# Substitutions in a minibinder against a group 1 truncated hemoglobin

The target is a bacterial group 1 truncated hemoglobin.

Target sequence: MKAIKLSGPALGALFSSIGGEASLDQILARFYQKMSTDVLLGFFFDGCDVLAIARMQKSFLMRAWGVSQSYAGKSPADAHAKLPPILKGHFDRRLVLLAETLREFKVGENEIALWVSFEEKFRAAVEHS

Starting binder: SMTQEQKNKMAFLAWMMFMAEGMLKYMEENEDDPEAQEEAEGLLEAMFEFMGEIMEELEEQQQ

The two are predicted to dock like this:
């Protein structure tokens, strides 16, 4: 299996529709600032430079959406530090803030739906275990 | 104690790991859908590659 299929023409068109990398940069900066001050999500970002995190997300999205070259190297699989758990309600809140941010930037409802649908594929559909 | 740059990368990795786990669960729930499998596999490859790059950067910064 080769390149990511989620980066098809629709997601590349989304990148162009929102105004390309400069717009993505501004959107993600605002999105991460909203999450970092949110009462439910803010603790994930304590002590962080959220603009640096937003730039990491931009780099990932540009690869996942097919607008930059995929890295084909091997992946070390290990996270050694204890990471805070992310619950279903946290993911729900993330998507609310994403949609709010996109509406602030006047992104069309079809493009918002496409971006949210992309994020929904990442949702962990688990009950408390 | 961790530096701010290390905290940034760890916060990003926490969400990426969660999403990767969700994608693996999605594959289990849709085992009869070849298109869903192919899409999830491609995305997981990109996610693990990107996480690997960040993990390498973290290791270098501990020198």
């Amino acid at each position: 299996m080769k390149a990511i299929k989620l980066s098809g023409p629709a997601l590349g068109a989304l990148f162009s529709s929102i105004g390309g990398e400069a717009s993505l940069d501004q959107i993600l900066a605002r999105f991460y600032q909203k999450m970092s001050t949110d009462v439910l999500l803010g603790f994930f970002f304590d002590g962080c430079d959220v603009l640096a995190i937003a730039r990491m997300q931009k780099s990932f999205l540009m690869r996942a959406w097919g607008v930059s070259q995929s890295y084909a190297g091997k992946s070390p699989a290990d996270a050694h530090a204890k990471l805070p758990p992310i619950l279903k309600g946290h993911f729900d809140r993330r998507l609310v803030l994403l949609a709010e941010t996109l509406r602030e930037f006047k992104v069309g409802e079809n493009e918002i739906a496409l971006w949210v649908s992309f994020e929904e594929k990442f949702r962990a559909a688990v009950e408390h275990s | 104690s961790m530096t701010q740059e290390q905290k940034n990368k760890m916060a990003f990795l926490a969400w990426m790991m969660f999403m990767a786990e969700g994608m693996l669960k999605y594959m289990e729930e849709n085992e009869d859908d070849p298109e869903a499998q192919e899409e999830a596999e491609g995305l997981l490859e990109a996610m693990f590659e990107f996480m690997g790059e960040i993990m390498e950067e973290l290791e270098e910064q501990q020198q």

All structures and binding effects are computed, not measured.

## p.Phe12His

In terms of predicted binding, p.Phe12His makes the binder inferior to the starting design, which serves as the baseline until a candidate surpasses it. Binder Phe12, in helix 1, lies against target Ile53, Met56 and Gln57. With histidine, the binder cannot be placed reliably. The smaller, more polar ring probably suits this largely nonpolar patch less well.

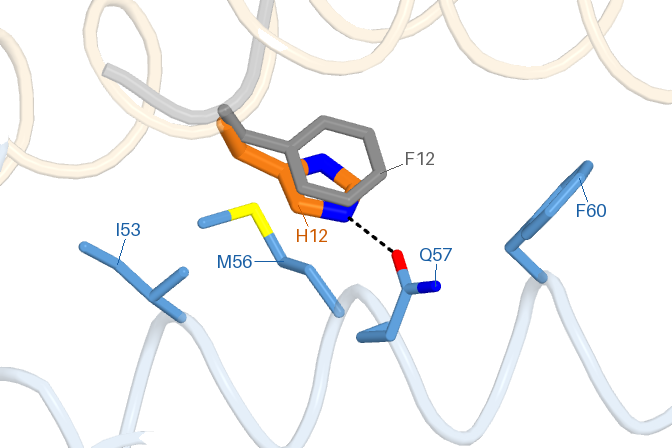
Binder p.Phe12His (old side chain gray, new orange) with target Ile53, Met56, Gln57 and Phe60 (blue). The close-ups each come from a single predicted structure, whose polar contacts are dashed; the text goes by what most predictions agree on, which may be fewer bonds.

## p.Phe12Ala

Once p.Phe12Ala is introduced, binding is expected to decrease sharply relative to the baseline. Again, no dependable binding mode emerges. A methyl group presumably leaves bare the surface that the phenyl ring covers, and the binder keeps Phe12.

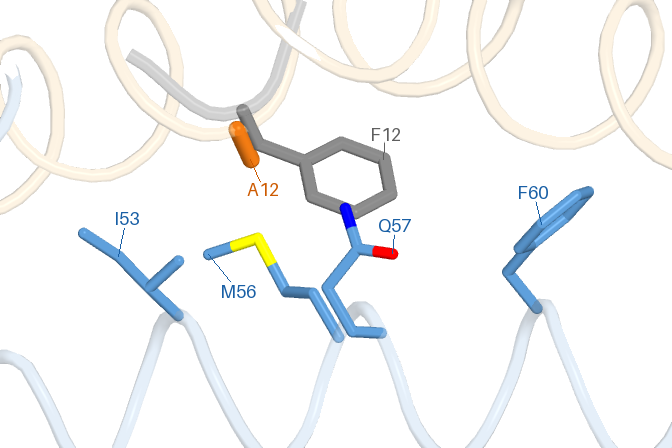
Binder p.Phe12Ala with target Ile53, Met56, Gln57 and Phe60.

## p.Leu24Glu

With p.Leu24Glu, the modelled binder may well bind far more avidly than the baseline. Neither residue at this helix 1 position touches the target consistently, so contacts do not explain the gain. Replacing a hydrophobic side chain with a charged one might favor the helix's binding orientation. This candidate becomes the baseline.

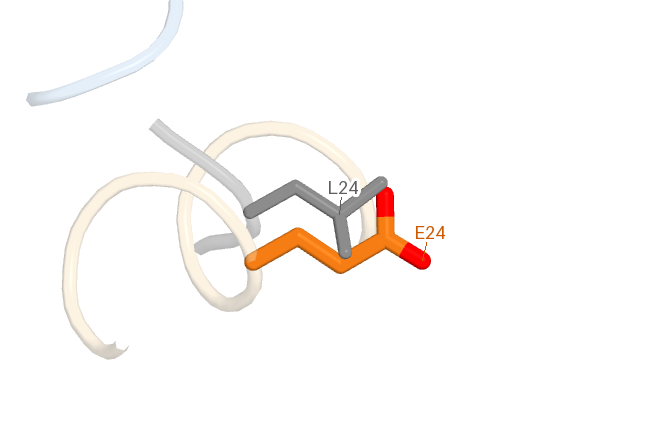
Binder p.Leu24Glu, with no target residue near enough to show.

## p.Phe50Trp

The p.Phe50Trp candidate is classified, by prediction, as strongly affinity-reducing. Binder Phe50, in helix 2, rests against target Met56, Ser59, Phe60 and Arg63. Tryptophan keeps Ser59 and Arg63 but trades Met56 and Phe60 for target Tyr71, while helix 1 contacts also shift. The larger ring appears too bulky for the site and is not retained.

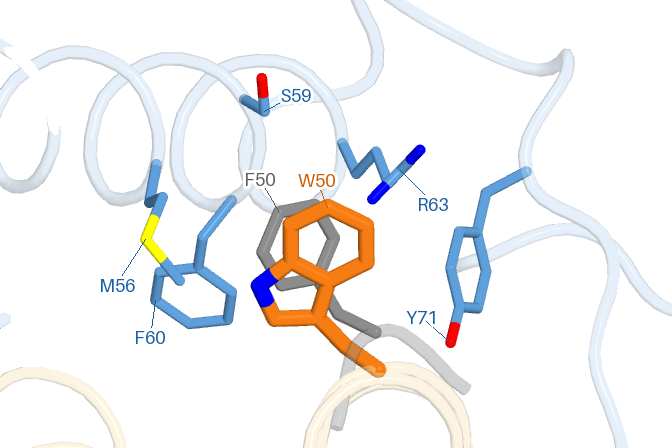
Binder p.Phe50Trp with target Met56, Ser59, Phe60, Arg63 and Tyr71.

## p.Glu29Gln

Compared with the baseline, p.Glu29Gln is predicted to preserve affinity. Binder Glu29, in helix 1, only grazes target Ala124 and His128, whereas glutamine hydrogen-bonds to target Glu127. Binder Met19 meanwhile loses target Arg94. The new bond brings no evident net benefit, and Glu29 stays.

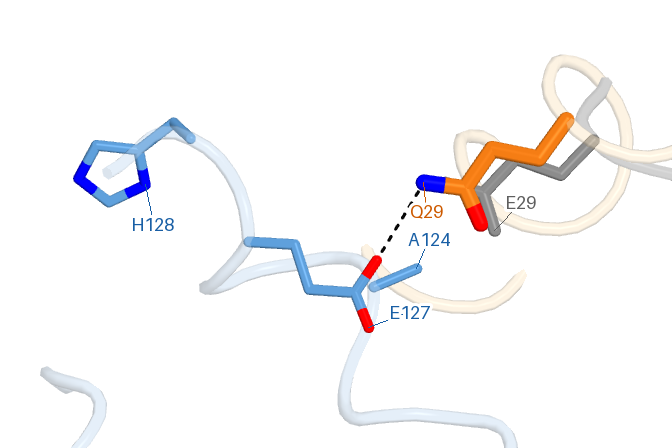
Binder p.Glu29Gln with target Ala124, Glu127 and His128.

## p.Gln4Lys/p.Glu49Ser/p.Met55Glu

In predicted binding, p.Gln4Lys/p.Glu49Ser/p.Met55Glu leaves the binder on par with the baseline. Binder Lys4 still touches target Asp49 but lacks glutamine's hydrogen bond to the Gly47 backbone. In helix 2, Ser49 bonds to the backbone of target Tyr71, and Glu55 to that of target Ala77, Asp78 and Ala79, where the old side chains only make packing contacts. The cost of shedding water may offset these bonds. None of the substitutions is kept.

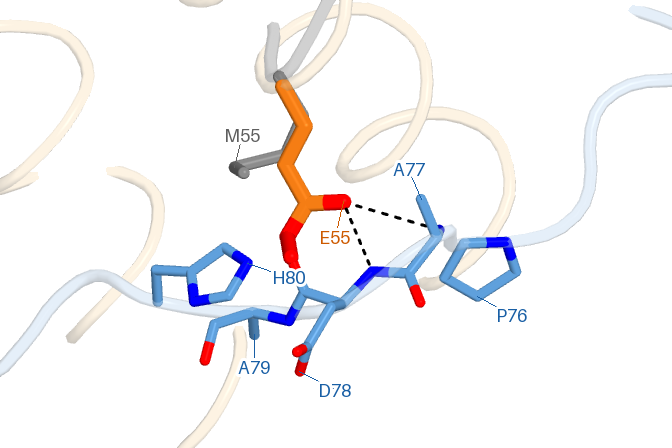
Binder p.Met55Glu with target Pro76 through His80.

## p.Asn8Thr

With p.Asn8Thr in place, binding is expected to increase over the baseline. In helix 1, threonine preserves asparagine's hydrogen bond to the target Asp49 backbone and its contact with Ile53, giving up Cys48. Elsewhere, binder Trp15 exchanges target Leu41 and Phe44 for a hydrogen bond to Gln57, and binder Ala14 and Met17 reach target Ala81. The compact, branched side chain may seat the helix better, and it is carried forward.

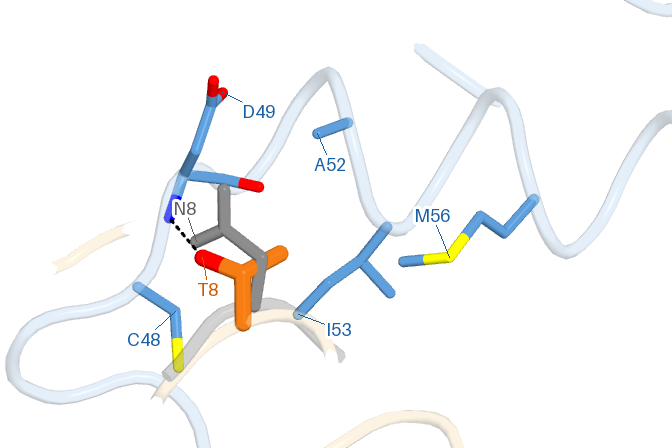
Binder p.Asn8Thr with target Cys48, Asp49 and Ile53.

## p.Thr8Phe/p.Met19Tyr/p.Asn30Glu

With p.Thr8Phe/p.Met19Tyr/p.Asn30Glu, the binder is predicted to bind far less avidly. In the baseline, binder Thr8 bonds to target Asp49, binder Met19 meets target Phe60 and Phe122, and binder Asn30 has no lasting partner. The candidate yields no trustworthy arrangement and is discarded. Loss of the threonine hydroxyl or crowding by either ring could be responsible.

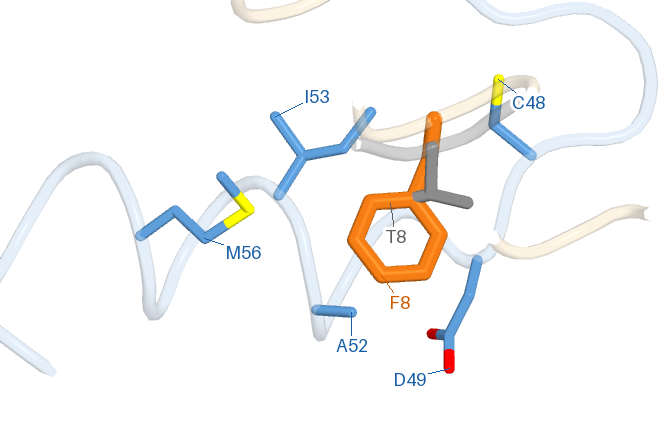
Binder p.Thr8Phe with target Asp49, Ala52 and Ile53.

## p.Lys7Arg/p.Met10Gln/p.Met17Gln

The predicted classification of p.Lys7Arg/p.Met10Gln/p.Met17Gln is affinity-neutral. Binder Arg7 touches target Gly47 as lysine does, while the glutamines only skim target Ala81 and Ala79, where the helix 1 methionines rest. A new salt bridge from binder Glu56 to target Lys74 may compensate. The baseline stands.

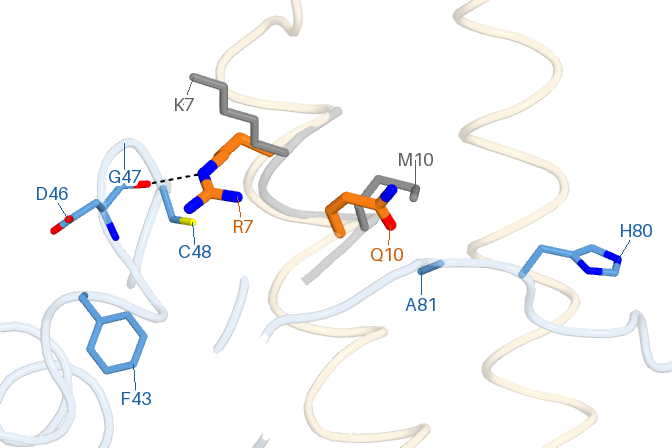
Binder p.Lys7Arg/p.Met10Gln with target Gly47, His80 and Ala81.

## p.Glu21Arg/p.Tyr26Phe/p.Met55His

Against the baseline, p.Glu21Arg/p.Tyr26Phe/p.Met55His is predicted to maintain affinity. Binder position 21 loosens from target Ala125, and removing the binder Tyr26 hydroxyl ends a hydrogen bond to target Lys121. Binder His55 bonds to the target Asp78 backbone, replacing methionine's contacts with Pro76 and Ala79. These changes seem minor or mutually offsetting, and none is adopted.

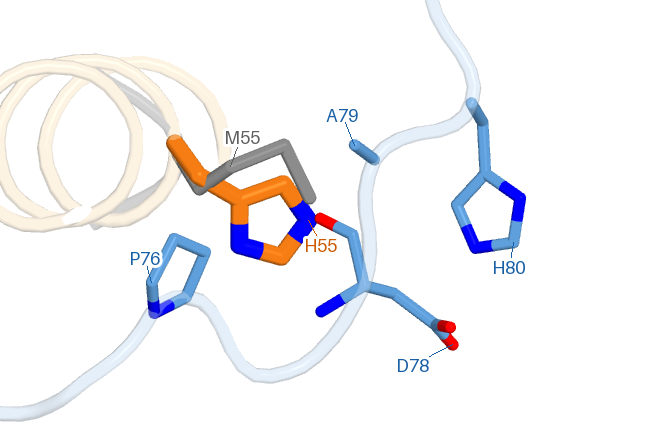
Binder p.Met55His with target Pro76, Asp78 and Ala79.

## p.Lys9Tyr/p.Asn30Tyr/p.Met47Phe

In computed binding, p.Lys9Tyr/p.Asn30Tyr/p.Met47Phe makes the binder inferior to the baseline. Binder Tyr9 engages target Met56 more fully than lysine, Tyr30 adds bonds to the target backbone at Met1 and Ala3, and binder Phe47 keeps methionine's partners, target Phe60 and Phe122. However, binder Trp15 loses its bond to target Gln57, and binder Ala14 leaves target Ala81. The added bulk may displace helix 1, though no single substitution can be blamed. The candidate is dropped.

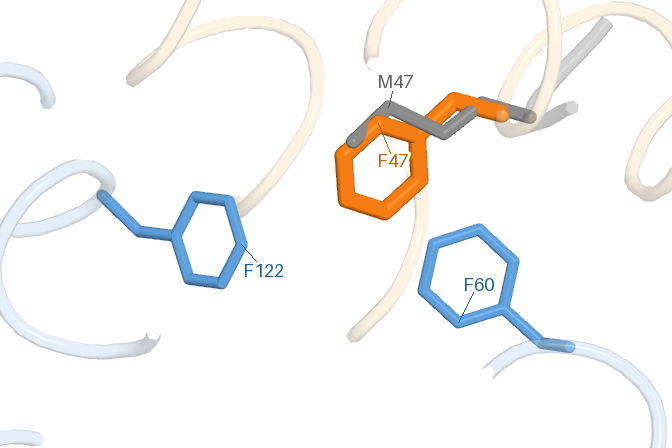
Binder p.Met47Phe with target Phe60 and Phe122.

## p.Phe12Glu

For p.Phe12Glu, binding is expected to fall below the baseline. Glutamate retains the contacts with target Met56 and Gln57 and hydrogen-bonds to the latter, while binder Trp15 loses its own bond to that residue. Together with histidine and alanine, this suggests that the position needs a large nonpolar surface. Binder Phe12 remains.

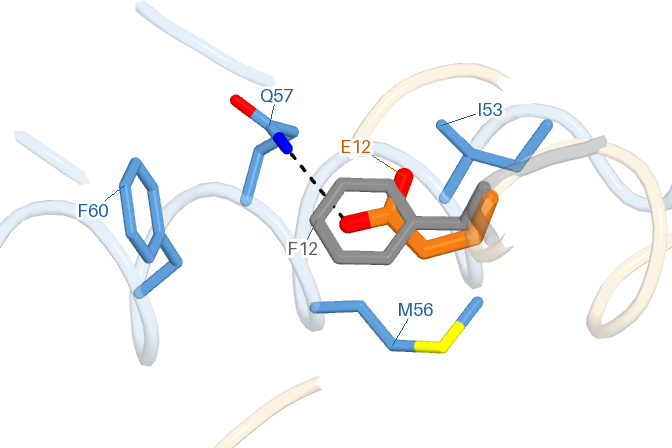
Binder p.Phe12Glu with target Ile53, Met56, Gln57 and Phe60.

## p.Met19Phe/p.Lys25Met/p.Met51Phe

With p.Met19Phe/p.Lys25Met/p.Met51Phe, the modelled binder may well bind much less avidly. Binder Phe19 keeps target Phe122 but swaps Phe60 for Arg94. Binder Met25 adds target Ala125, and binder Phe51 nearly loses target Pro76. The bond from binder Trp15 to target Gln57 also disappears. Both candidates with a ring at position 19 fare poorly, hinting at limited room, but neither isolates that substitution. The baseline is unchanged.

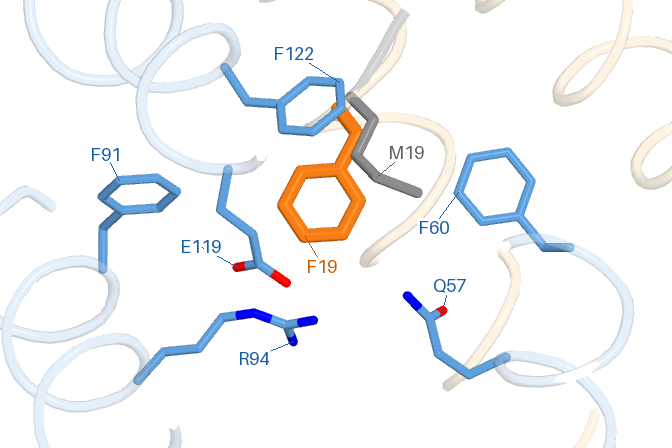
Binder p.Met19Phe with target Phe60, Arg94 and Phe122.

## p.Phe48Asn

The p.Phe48Asn candidate is computed to be affinity-neutral. Both side chains at this helix 2 position touch target Pro76, so the aromatic ring seems dispensable in this setting. With no gain, the binder retains Phe48.

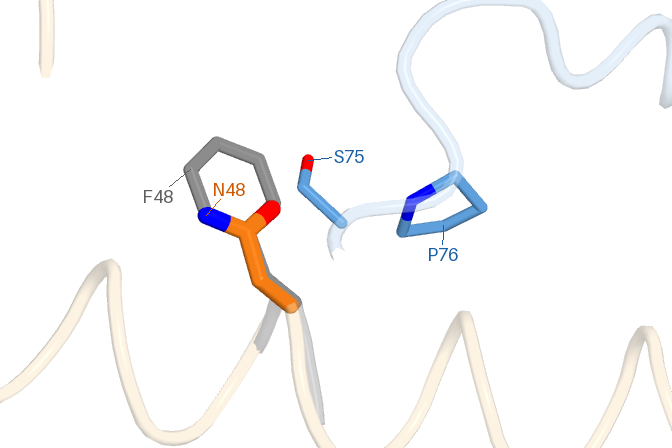
Binder p.Phe48Asn with target Ser75 and Pro76.

## p.Met23Val/p.Glu49Asp/p.Phe50Met

Compared with the baseline, p.Met23Val/p.Glu49Asp/p.Phe50Met is predicted to enhance affinity. Binder Val23 keeps target Phe122 and releases Lys121. Binder Asp49 forms a salt bridge with target Arg63 in place of glutamate's bond to the Tyr71 backbone. Binder Met50 holds target Ser59, Phe60 and Arg63 and adds Met56, which Phe50 no longer reaches in the baseline. Charge pairing and methionine's flexibility may both help, although their effects cannot be separated. All three substitutions enter the baseline.

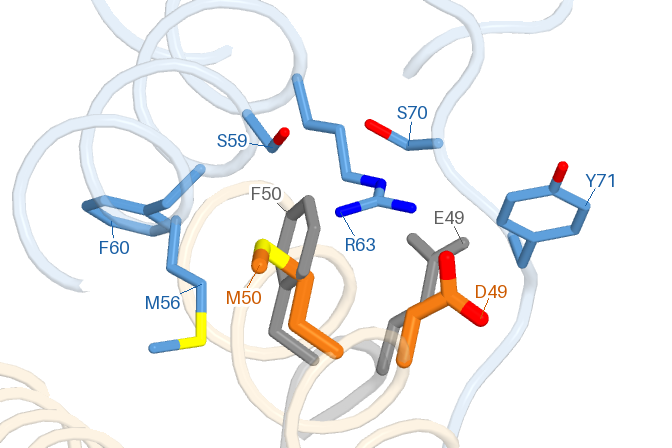
Binder p.Glu49Asp/p.Phe50Met with target Met56, Phe60, Arg63 and Tyr71.

## p.Met47Val

In predicted binding, p.Met47Val puts the binder on par with the baseline. The shorter side chain keeps target Phe60 but loses Phe122, and target Ala64 passes from binder Leu43 to Ala46. A small hydrophobic residue appears sufficient here, but Met47 is retained.

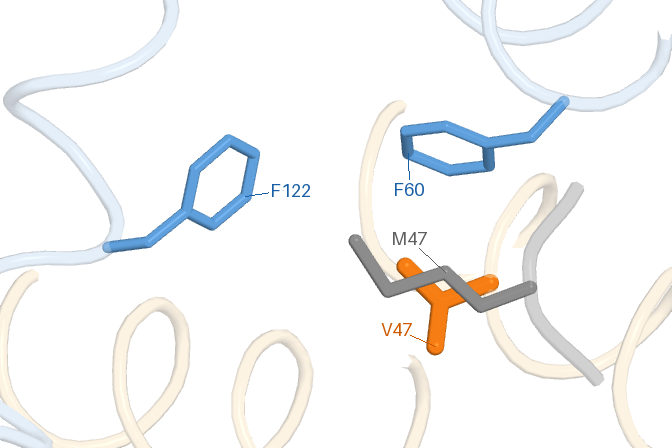
Binder p.Met47Val with target Phe60 and Phe122.

## p.Glu45Asp/p.Met47Val/p.Met55Glu

Once p.Glu45Asp/p.Met47Val/p.Met55Glu is introduced, binding is expected to stay level with the baseline. Binder Asp45 gives up target Ala72 and only brushes Ser70, binder Val47 again loses target Phe122, and binder Glu55 moves from target Pro76 and Ala79 to Ala77. These helix 2 positions appear tolerant, and the baseline is kept.

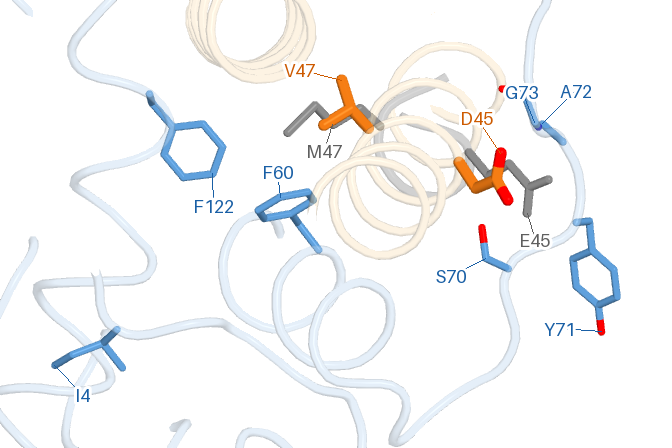
Binder p.Glu45Asp/p.Met47Val with target Phe60, Ser70, Ala72 and Phe122.

## p.Asn8Thr/p.Met23Val/p.Leu24Glu/p.Glu49Asp/p.Phe50Met

The best design overall combines these substitutions. It is predicted to bind far better than the starting binder, and its interface is modelled with confidence.

Final binder: SMTQEQKTKMAFLAWMMFMAEGVEKYMEENEDDPEAQEEAEGLLEAMFDMMGEIMEELEEQQQ

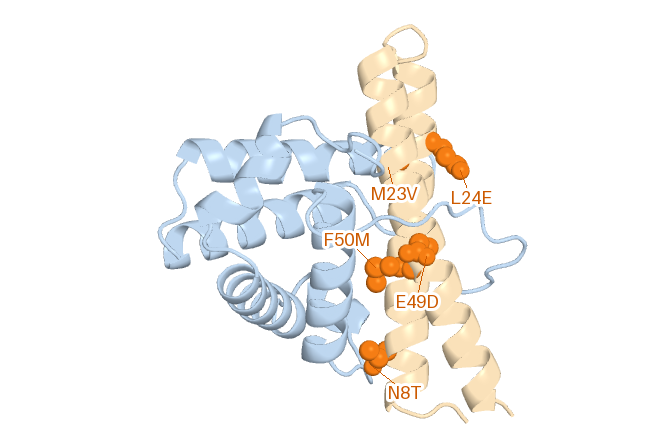
The final complex, with the target pale blue, the binder pale orange and the substituted side chains as orange spheres.

The predictions favor a hydrophobic binder face in which Phe12, Met16, Phe18, Met19, Val23, Met47 and Met50 cover target Met56, Phe60 and Phe122. Position 12 does best with phenylalanine, while flexible methionine appears to suit positions 19 and 50. Around this core, the favored design has hydrogen bonds from Thr8 to the target Asp49 backbone and from Trp15 to target Gln57. Its Asp49 and Glu53 pair with target Arg63, and its Glu35 and Glu39 with target Lys5 and Lys121. Glutamate is strongly preferred to leucine at binder position 24, despite lacking a stable target contact.

The predictions disfavor small or polar residues at binder position 12, tryptophan at 50 and, less certainly, aromatic rings at 8 and 19. Extra hydrogen bonds at the interface edge, as from binder positions 29 and 55, bring no predicted advantage in these candidates.